Designing a Minibinder for a DUF503 Protein

The binder covers a surface where a helix of the target, a bacterial DUF503 domain-containing protein, runs beside a beta strand. Nonpolar side chains lie between the two, with charged residues and loops around them.

Target sequence: MQVVACRITLHLADNHTLKGKRQVVQALTARLRNRFNVSVAEVDSHDLWQTATLGLAVVAPDGAQAQRTIEQVVHFIEDSVRGEGEVVDFQTEYMPGVL

Starting binder: SEYEEIIRELLDRLDDLEEKLKEIRQELRKAFEKILSEFSELEDRYKDEDPEAYKIVRKARKKVVDDKSDIMHKILKKIMRIQFKKFELRELLA

The two are predicted to dock like this:
């Protein structure tokens, strides 16, 4: 069993209000939860209009499946924000002692 | 031990590669944004003045948008795979 956490940073070039950013993030995280077996939330950059920082965790039978799921999640995010934003950073977070 | 030292050296080299890929991805994104901005200016110029030229420029810009999306995705995927390899190597040190 493998648990992997990661941080995904979005730049939303066309967004100009905090309310607009929160709507994009809320819609995206809801779609992620419905499509994938993942936990997701905005974890940083809450006061920035054009930056969203998502924290995401997945549980999988092994590391290979965790990797495949996270790759699918990131691709889904890229497609979901196409034209309005983009993924500008991705970082796994190593969590020793969790398992 | 010598085994652990080798693994730590490999992790350092993967860190360097990852950083270089991130830098390349950032610079490529800037280059695409500049080119797309130039296409948008041409589209605005031709939209009412030359509908045939407008259609040609708009179609070309759409192809550039698609190429940007594909290349940015592929580089990001490589960055992610490097991070997962580092994760695996760190597990060997645990």
């Amino acid at each position: 069993m493998q648990v992997v956490a990661c941080r995904i940073t979005l730049h939303l070039a066309d967004n100009h209000t905090l309310k607009g950013k929160r709507q994009v993030v809320q819609a995206l995280t809801a779609r992620l939860r419905n499509r994938f077996n993942v936990s997701v939330a905005e974890v940083d950059s809450h006061d920035l209009w054009q930056t969203a920082t998502l924290g995401l965790a997945v549980v999988a039978p092994d590391g290979a499946q965790a990797q495949r799921t996270i790759e699918q999640v990131v691709h889904f995010i890229e497609d979901s924000v196409r034209g309005e934003g983009e993924v500008v950073d991705f970082q796994t977070e190593y969590m020793p002692g969790v398992l | 031990s010598e085994y652990e030292e080798i693994i730590r050296e490999l992790l350092d080299r993967l860190d360097d590669l990852e950083e270089k890929l991130k830098e390349i991805r950032q610079e490529l994104r800037k280059a695409f944004e500049k080119i797309l901005s130039e296409f948008s200016e041409l589209e605005d110029r031709y939209k009412d003045e030359d509908p045939e030229a407008y259609k040609i420029v708009r179609k070309a810009r759409k192809k550039v948008v698609d190429d940007k999306s594909d290349i940015m995705h592929k580089i990001l995927k490589k960055i992610m795979r490097i991070q997962f390899k580092k994760f695996e190597l760190r597990e060997l040190l645990a």

The starting binder lays its second helix along this surface, with its first helix beside the strand. All structures and outcomes here are computed, not measured. Each variant is built from, and compared with, the best design so far, called the incumbent. Edits always concern the binder, and target residues are marked as such.

Is methionine 72 to asparagine affinity-enhancing, affinity-reducing or neutral? Prediction: affinity-reducing. In the second helix, Met72 only grazes target Glu78. Asparagine grazes Glu78 and Glu86 without a hydrogen bond to either, so it may be burying a polar group for no return. The starting design remains the incumbent.

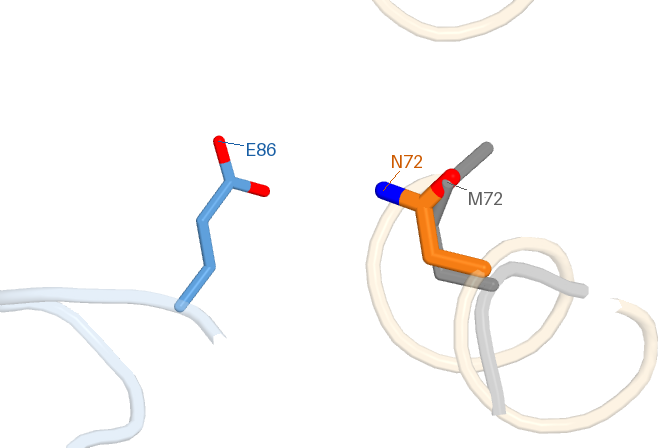
Methionine 72 to asparagine near target Glu86, with the old side chain gray, the new one orange and target residues blue. Dashes in these pictures mark polar contacts in a single prediction; the text goes by what most predictions agree on, which may be fewer bonds.

How does a variant with glutamate 33 to asparagine, histidine 73 to tyrosine and methionine 80 to isoleucine fare against the incumbent? Prediction: it fares better. Asn33, in the first helix, removes a negative charge near target Glu86. Tyr73 gives up histidine's hydrogen bonds to target His75 and Glu78, instead bonding to the backbone of Glu71 and resting against Val74 and His75. Ile80 keeps methionine's contacts with target Ile70, Glu71, Val74 and Phe90. Less repulsion or a snugger fit could explain the gain, and all three edits carry forward.

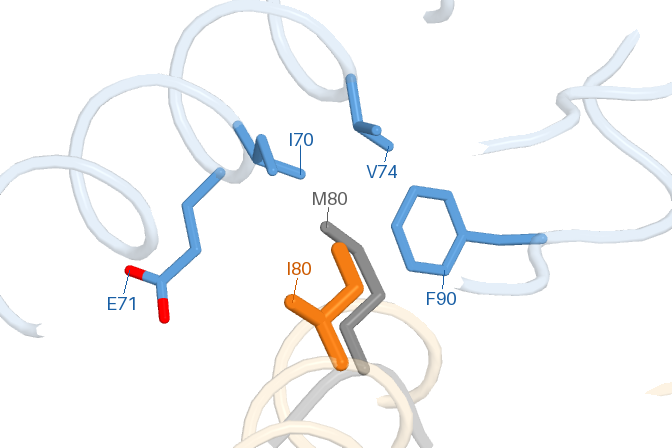
Methionine 80 to isoleucine among target Ile70, Glu71, Val74 and Phe90.

Do glutamate 18 to valine, leucine 76 to arginine and phenylalanine 87 to tryptophan leave binding better or worse? Prediction: far worse. Val18 loses a faint contact with target Gln91, and the ring at 87 moves from target Met95 and Pro96 to Gln2, Gly63 and Tyr94. Arg76 forms a salt bridge with target Glu78 but brings charge to leucine's nonpolar seat on Val74 and Val87, one possible cause. The incumbent stands.

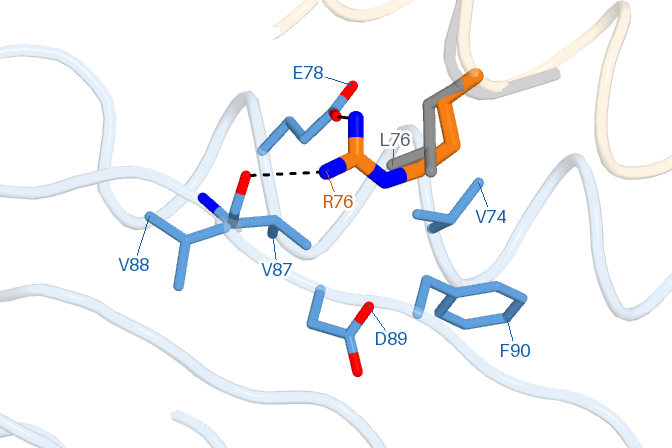
Leucine 76 to arginine beside target Val74, Glu78, Val87 and Phe90.

Does phenylalanine 84 to valine affect binding? Prediction: it seems to, and binding weakens greatly. The ring, late in the second helix, nestles among target Val4, Ala66, Gln67, Ile70 and Met95. Valine reaches only Gln67 and Tyr94, and is probably too short to fill this site. Phe84 stays.

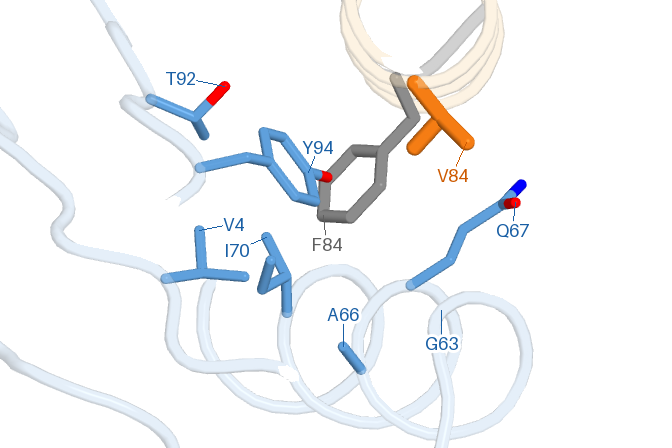
Phenylalanine 84 to valine near target Val4, Ala66, Gln67, Ile70 and Tyr94.

Isoleucine 80 to leucine, arginine 81 to tyrosine and phenylalanine 84 to leucine: keep or toss? Prediction: either, as binding is about unchanged. Leu80 retains target Ile70, Glu71 and Phe90, trading Val74 for Gln67. Tyr81 forfeits the salt bridge to target Glu71, and Leu84 lies against target Gly63, Gln67 and Tyr94. Leucine's longer reach may serve better than valine's at 84, though the companion edits could be compensating. The incumbent is retained.

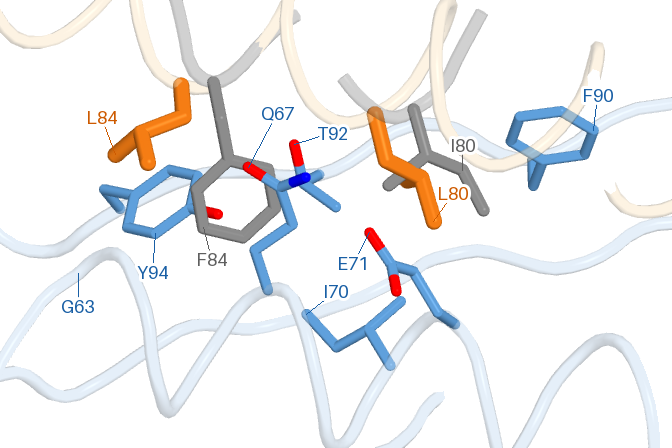
Isoleucine 80 and phenylalanine 84 to leucine, near target Gly63, Gln67, Ile70, Glu71, Phe90 and Tyr94.

Would you classify lysine 22 to methionine's shorter, branched counterpart, valine, together with valine 65 to glutamate and glutamine 83 to valine, as affinity-enhancing, affinity-reducing or neutral? Prediction: affinity-reducing. Val22 loses a hydrogen bond to target Gln91, and Glu65 only brushes target Arg82, where valine rested. Gln83 hydrogen-bonds to the target strand at Phe90 and Thr92, which a valine side chain cannot do. Any of these losses may contribute, and the edits are dropped.

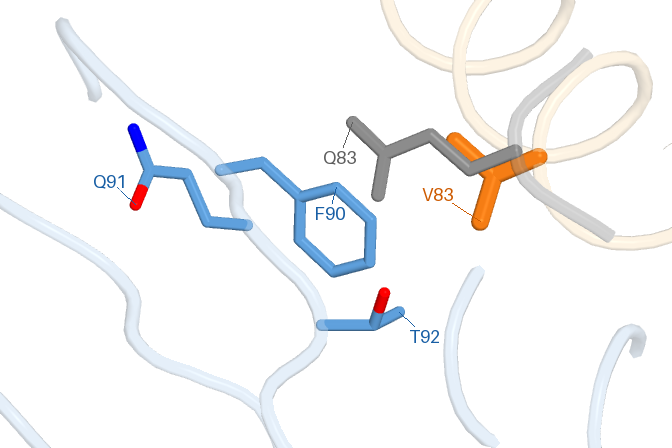
Glutamine 83 to valine beside target Phe90, Gln91 and Thr92.

How do leucine 76 to methionine, phenylalanine 84 to isoleucine and phenylalanine 87 to lysine compare with the incumbent? Prediction: they fare worse. Met76 leaves target Val74 and Val87 for Phe90, and Ile84 retains only target Gln67. Lys87 swaps the ring's contacts with target Met95 and Pro96 for Val4 and a hydrogen bond to Gln2. Thinner nonpolar contact is a plausible cause, and nothing carries forward.

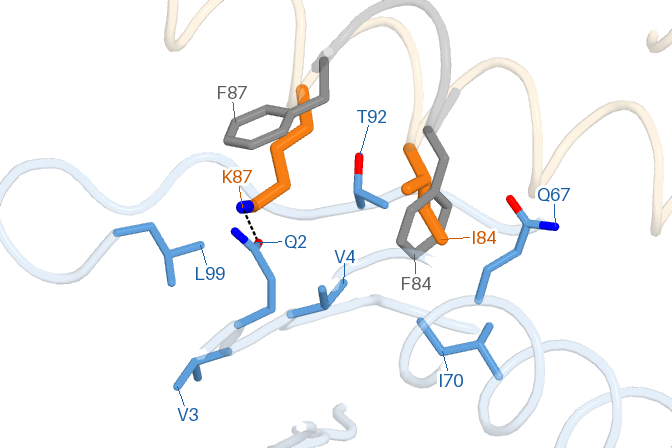
Phenylalanine 84 to isoleucine and phenylalanine 87 to lysine, near target Gln2, Val4, Gln67 and Ile70.

Is binding better or worse with lysine 68 to arginine, serine 69 to tryptophan and phenylalanine 84 to tyrosine? Prediction: worse. Arg68 preserves the salt bridge to target Glu86, and Trp69 spreads from target Arg82 onto His75 and Asp79. Tyr84 hydrogen-bonds to the backbone of target Ala64 but leaves Val4, Ala66, Ile70 and Met95. Its hydroxyl may draw the ring out of place, though tryptophan's bulk could also hurt. The incumbent holds.

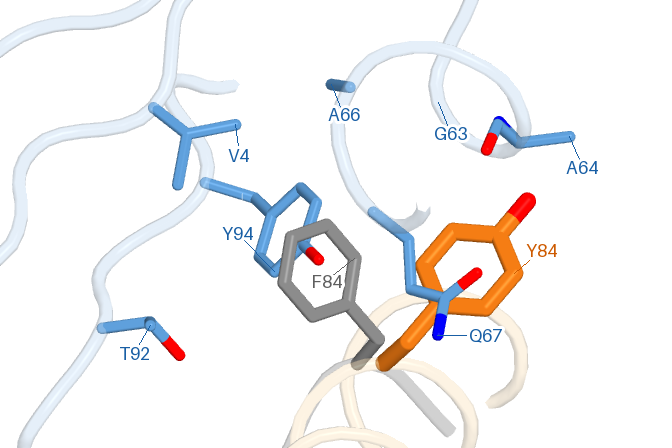
Phenylalanine 84 to tyrosine near target Val4, Gly63, Ala64, Gln67 and Tyr94.

Do valine 65 to arginine, glutamine 83 to tyrosine and phenylalanine 87 to tryptophan affect binding? Prediction: they seem to, and binding weakens. Arg65 loses touch with target Arg82, perhaps through charge repulsion. Tyr83 leans on target Thr92 without glutamine's hydrogen bonds, and Trp87 leaves target Met95 and Pro96 without finding a lasting partner. These edits are set aside.

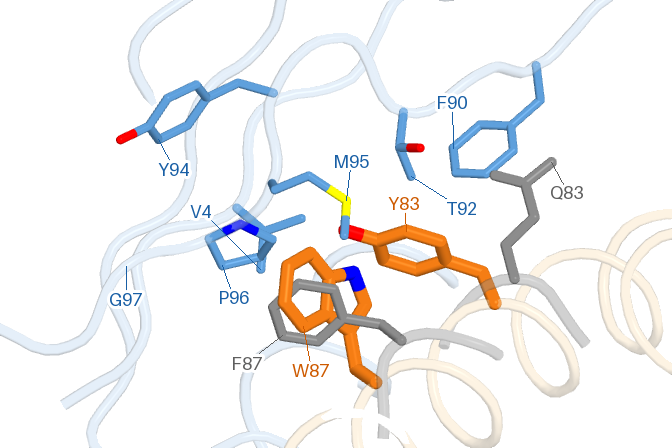
Glutamine 83 to tyrosine and phenylalanine 87 to tryptophan, near target Phe90, Thr92, Met95 and Pro96.

Leucine 76 to arginine on its own: keep or toss? Prediction: toss, as binding worsens sharply. Arginine gains a salt bridge to target Glu78 and a hydrogen bond to His75, but loses Val87. Nearby, binder Tyr73 loses its backbone hydrogen bond to the target, and Ile80 slips off target Val74. The new polar bonds apparently cannot repay the disturbance to this nonpolar patch.

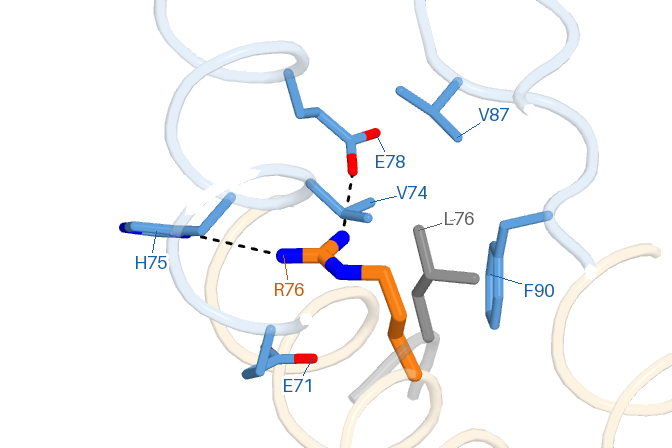
Leucine 76 to arginine among target Val74, His75, Glu78, Val87 and Phe90.

Are lysine 68 to arginine, glutamine 83 to glycine and glutamate 91 to glutamine together affinity-enhancing, affinity-reducing or neutral? Prediction: strongly affinity-reducing. This time position 68 loses its salt bridge to target Glu86, while position 91 shifts from target Gly97 to a hydrogen bond with Gln2. Gly83 has no side chain to bond with the target strand and may also loosen the binder's helix. The incumbent stays.

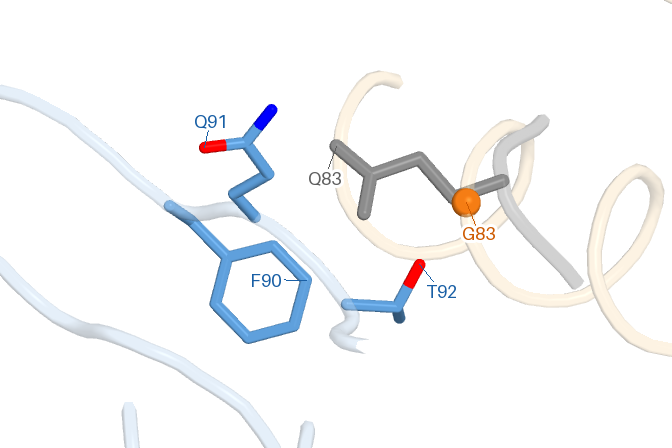
Glutamine 83 to glycine beside target Phe90, Gln91 and Thr92.

How does the variant with glutamate 18 to leucine, arginine 29 to histidine and aspartate 66 to histidine fare? Prediction: it fares much worse. Leu18 loses a slight contact with target Gln91. His29 reduces a salt bridge with target Glu86 to a hydrogen bond and leaves Val88, while His66 gives up the salt bridge to target Arg82. Weaker charge pairing may be responsible, and the variant is discarded.

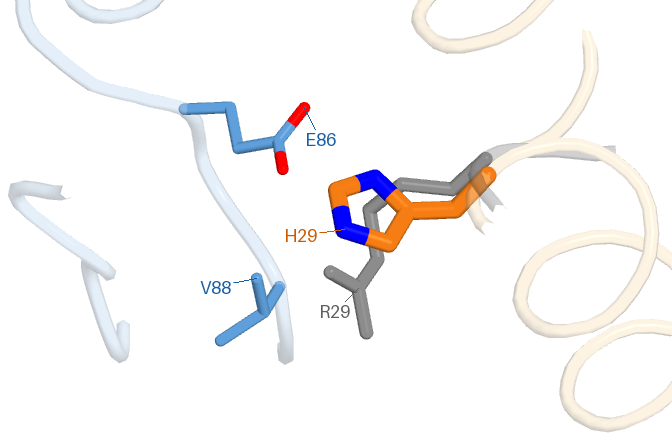
Arginine 29 to histidine beside target Glu86 and Val88.

Do leucine 76 to alanine, isoleucine 80 to glycine and phenylalanine 84 to valine leave binding better or worse? Prediction: far worse. No reliable bound arrangement emerges, so the new contacts are unknown. The original side chains form a nonpolar ridge covering target Ile70, Val74, Val87 and Phe90, and shrinking them together probably removes the core of the interface. The incumbent keeps its ridge.

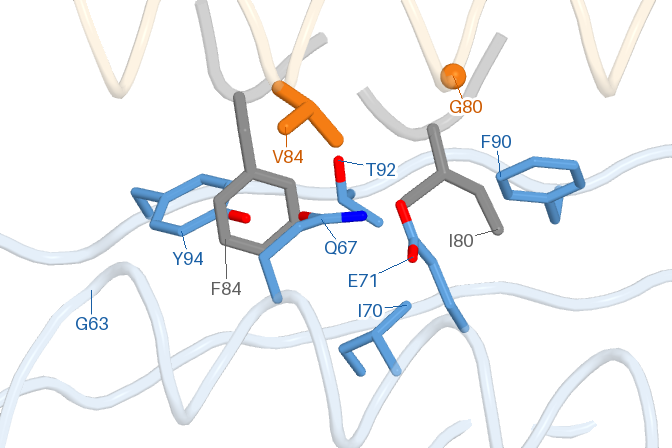
Isoleucine 80 to glycine and phenylalanine 84 to valine, with target Gln67, Ile70, Glu71 and Phe90.

Does serine 69 to aspartate affect binding? Prediction: it seems to, and binding weakens. Serine rests against target Arg82, and aspartate turns that contact into a salt bridge. Elsewhere, however, binder Val65 loses target Arg82, Arg29 loses target Val88, and Arg25 loses its hydrogen bond to the backbone of target Val87. The rearrangement may cost more than the bridge earns. Ser69 stays.

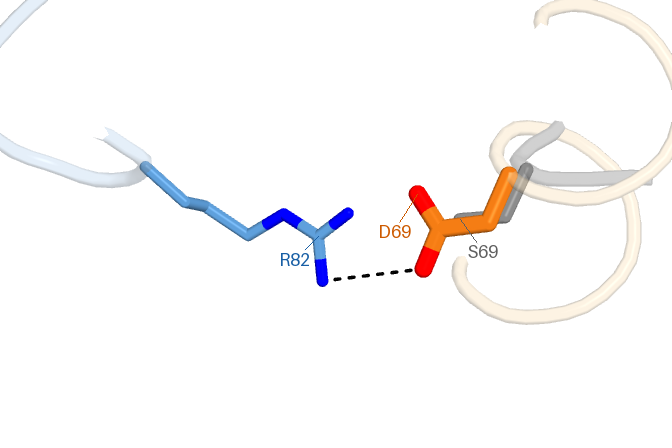
Serine 69 to aspartate beside target Arg82, with the old binder laid onto the new pose.

Phenylalanine 87 to tyrosine: keep or toss? Prediction: either, as binding is essentially unaffected. Both rings lie against Met95 and Pro96 in the target's terminal loop, where the added hydroxyl apparently neither helps nor hinders. The incumbent keeps phenylalanine.

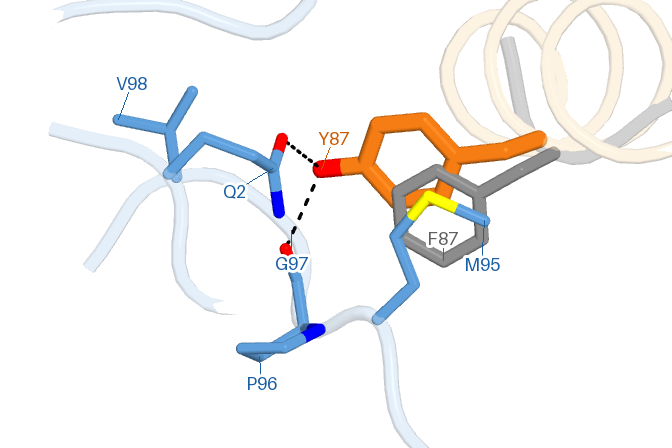
Phenylalanine 87 to tyrosine beside target Gln2, Met95, Pro96 and Gly97.

Is the combination of lysine 22 to methionine, isoleucine 80 to lysine and glutamate 91 to arginine affinity-enhancing, affinity-reducing or neutral? Prediction: roughly neutral. Met22 and Arg91 lose their respective contacts with target Gln91 and Gly97. Lys80 still lies along target Ile70 and Phe90, and hydrogen-bonds to Thr92 and the backbone of Phe90. Its long carbon chain may stand in for isoleucine while its charged tip finds partners. The incumbent is unchanged.

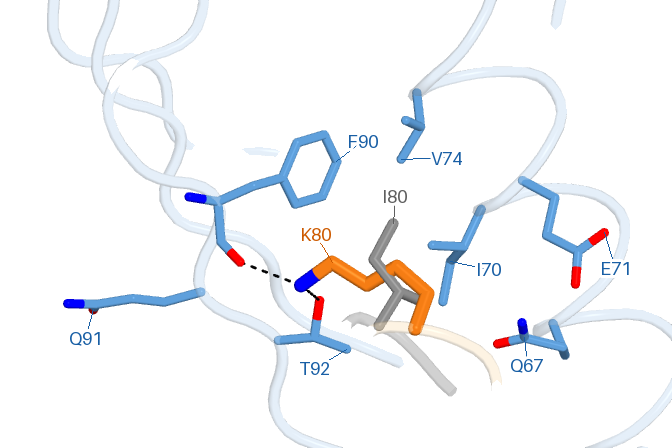
Isoleucine 80 to lysine near target Gln67, Ile70, Phe90 and Thr92.

How do arginine 29 to glutamine, serine 37 to aspartate and aspartate 44 to lysine, all in the first helix, fare against the incumbent? Prediction: they fare better. Gln29 replaces the salt bridge to target Glu86 with hydrogen bonds to Glu86 and the backbone of Val87, as suits an amide beside a strand. Positions 37 and 44 have no lasting target contact before or after, but could act indirectly, so the credit cannot be divided. All three carry forward.

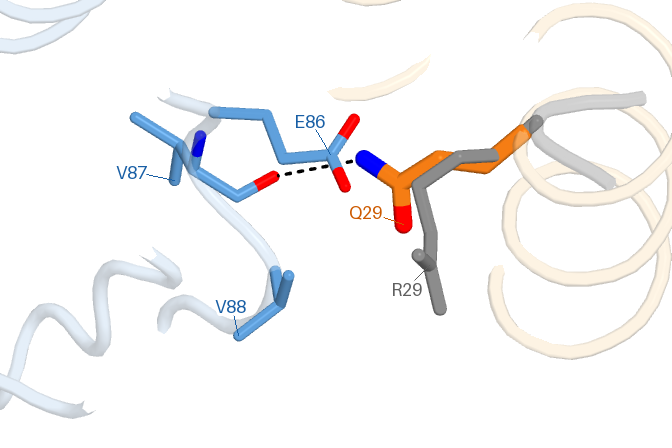
Arginine 29 to glutamine beside target Glu86, Val87 and Val88.

On this incumbent, does methionine 72 to asparagine leave binding better or worse? Prediction: better. Where methionine only skims target Glu78, asparagine now hydrogen-bonds to it and to the backbone of target Val87. Binder Arg25 lets go of that backbone and forms a salt bridge with target Glu86. The same edit ranked lower on the starting design, so the intervening changes presumably let the amide find its partners. It is kept.

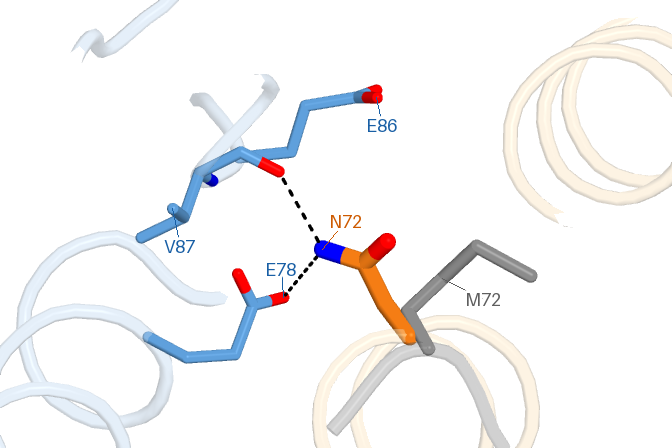
Methionine 72 to asparagine near target Glu78, Glu86 and Val87.

This last variant is the best overall, with a confidently modelled interface and far better predicted binding than the start. It carries Gln29, Asn33, Asp37, Lys44, Asn72, Tyr73 and Ile80.

Final binder: SEYEEIIRELLDRLDDLEEKLKEIRQELQKAFNKILDEFSELEKRYKDEDPEAYKIVRKARKKVVDDKSDINYKILKKIIRIQFKKFELRELLA

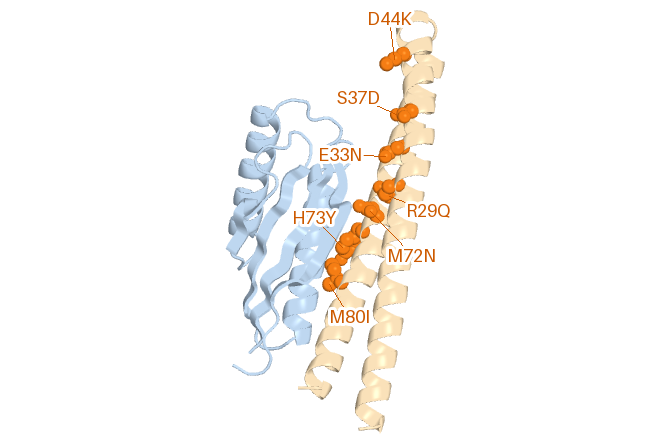
The final complex, with the target pale blue, the binder pale orange and side chains that differ from the start shown as orange spheres.

What does this target want? The predictions favor a nonpolar ridge on the binder's second helix: leucine at 76 against target Val74 and Val87, a substantial aliphatic chain at 80 over target Ile70 and Phe90, and phenylalanine at 84, where leucine is tolerated in one combination. Position 87 accepts phenylalanine or tyrosine against the target's terminal loop, and the best design places Tyr73 against the target's helix.

Around that ridge, the predictions favor amides that can hydrogen-bond to the target strand: glutamine at 83, glutamine at 29 alongside its companion edits, and asparagine at 72 when its surroundings allow. The best design also pairs binder Arg25 and Lys68 with target Glu86, Asp66 and Asp70 with target Arg82, and Arg81 with target Glu71. The predictions argue against shrinking the ridge, replacing Gln83, or introducing arginine at 76 or aspartate at 69, where a new salt bridge comes at the expense of existing contacts.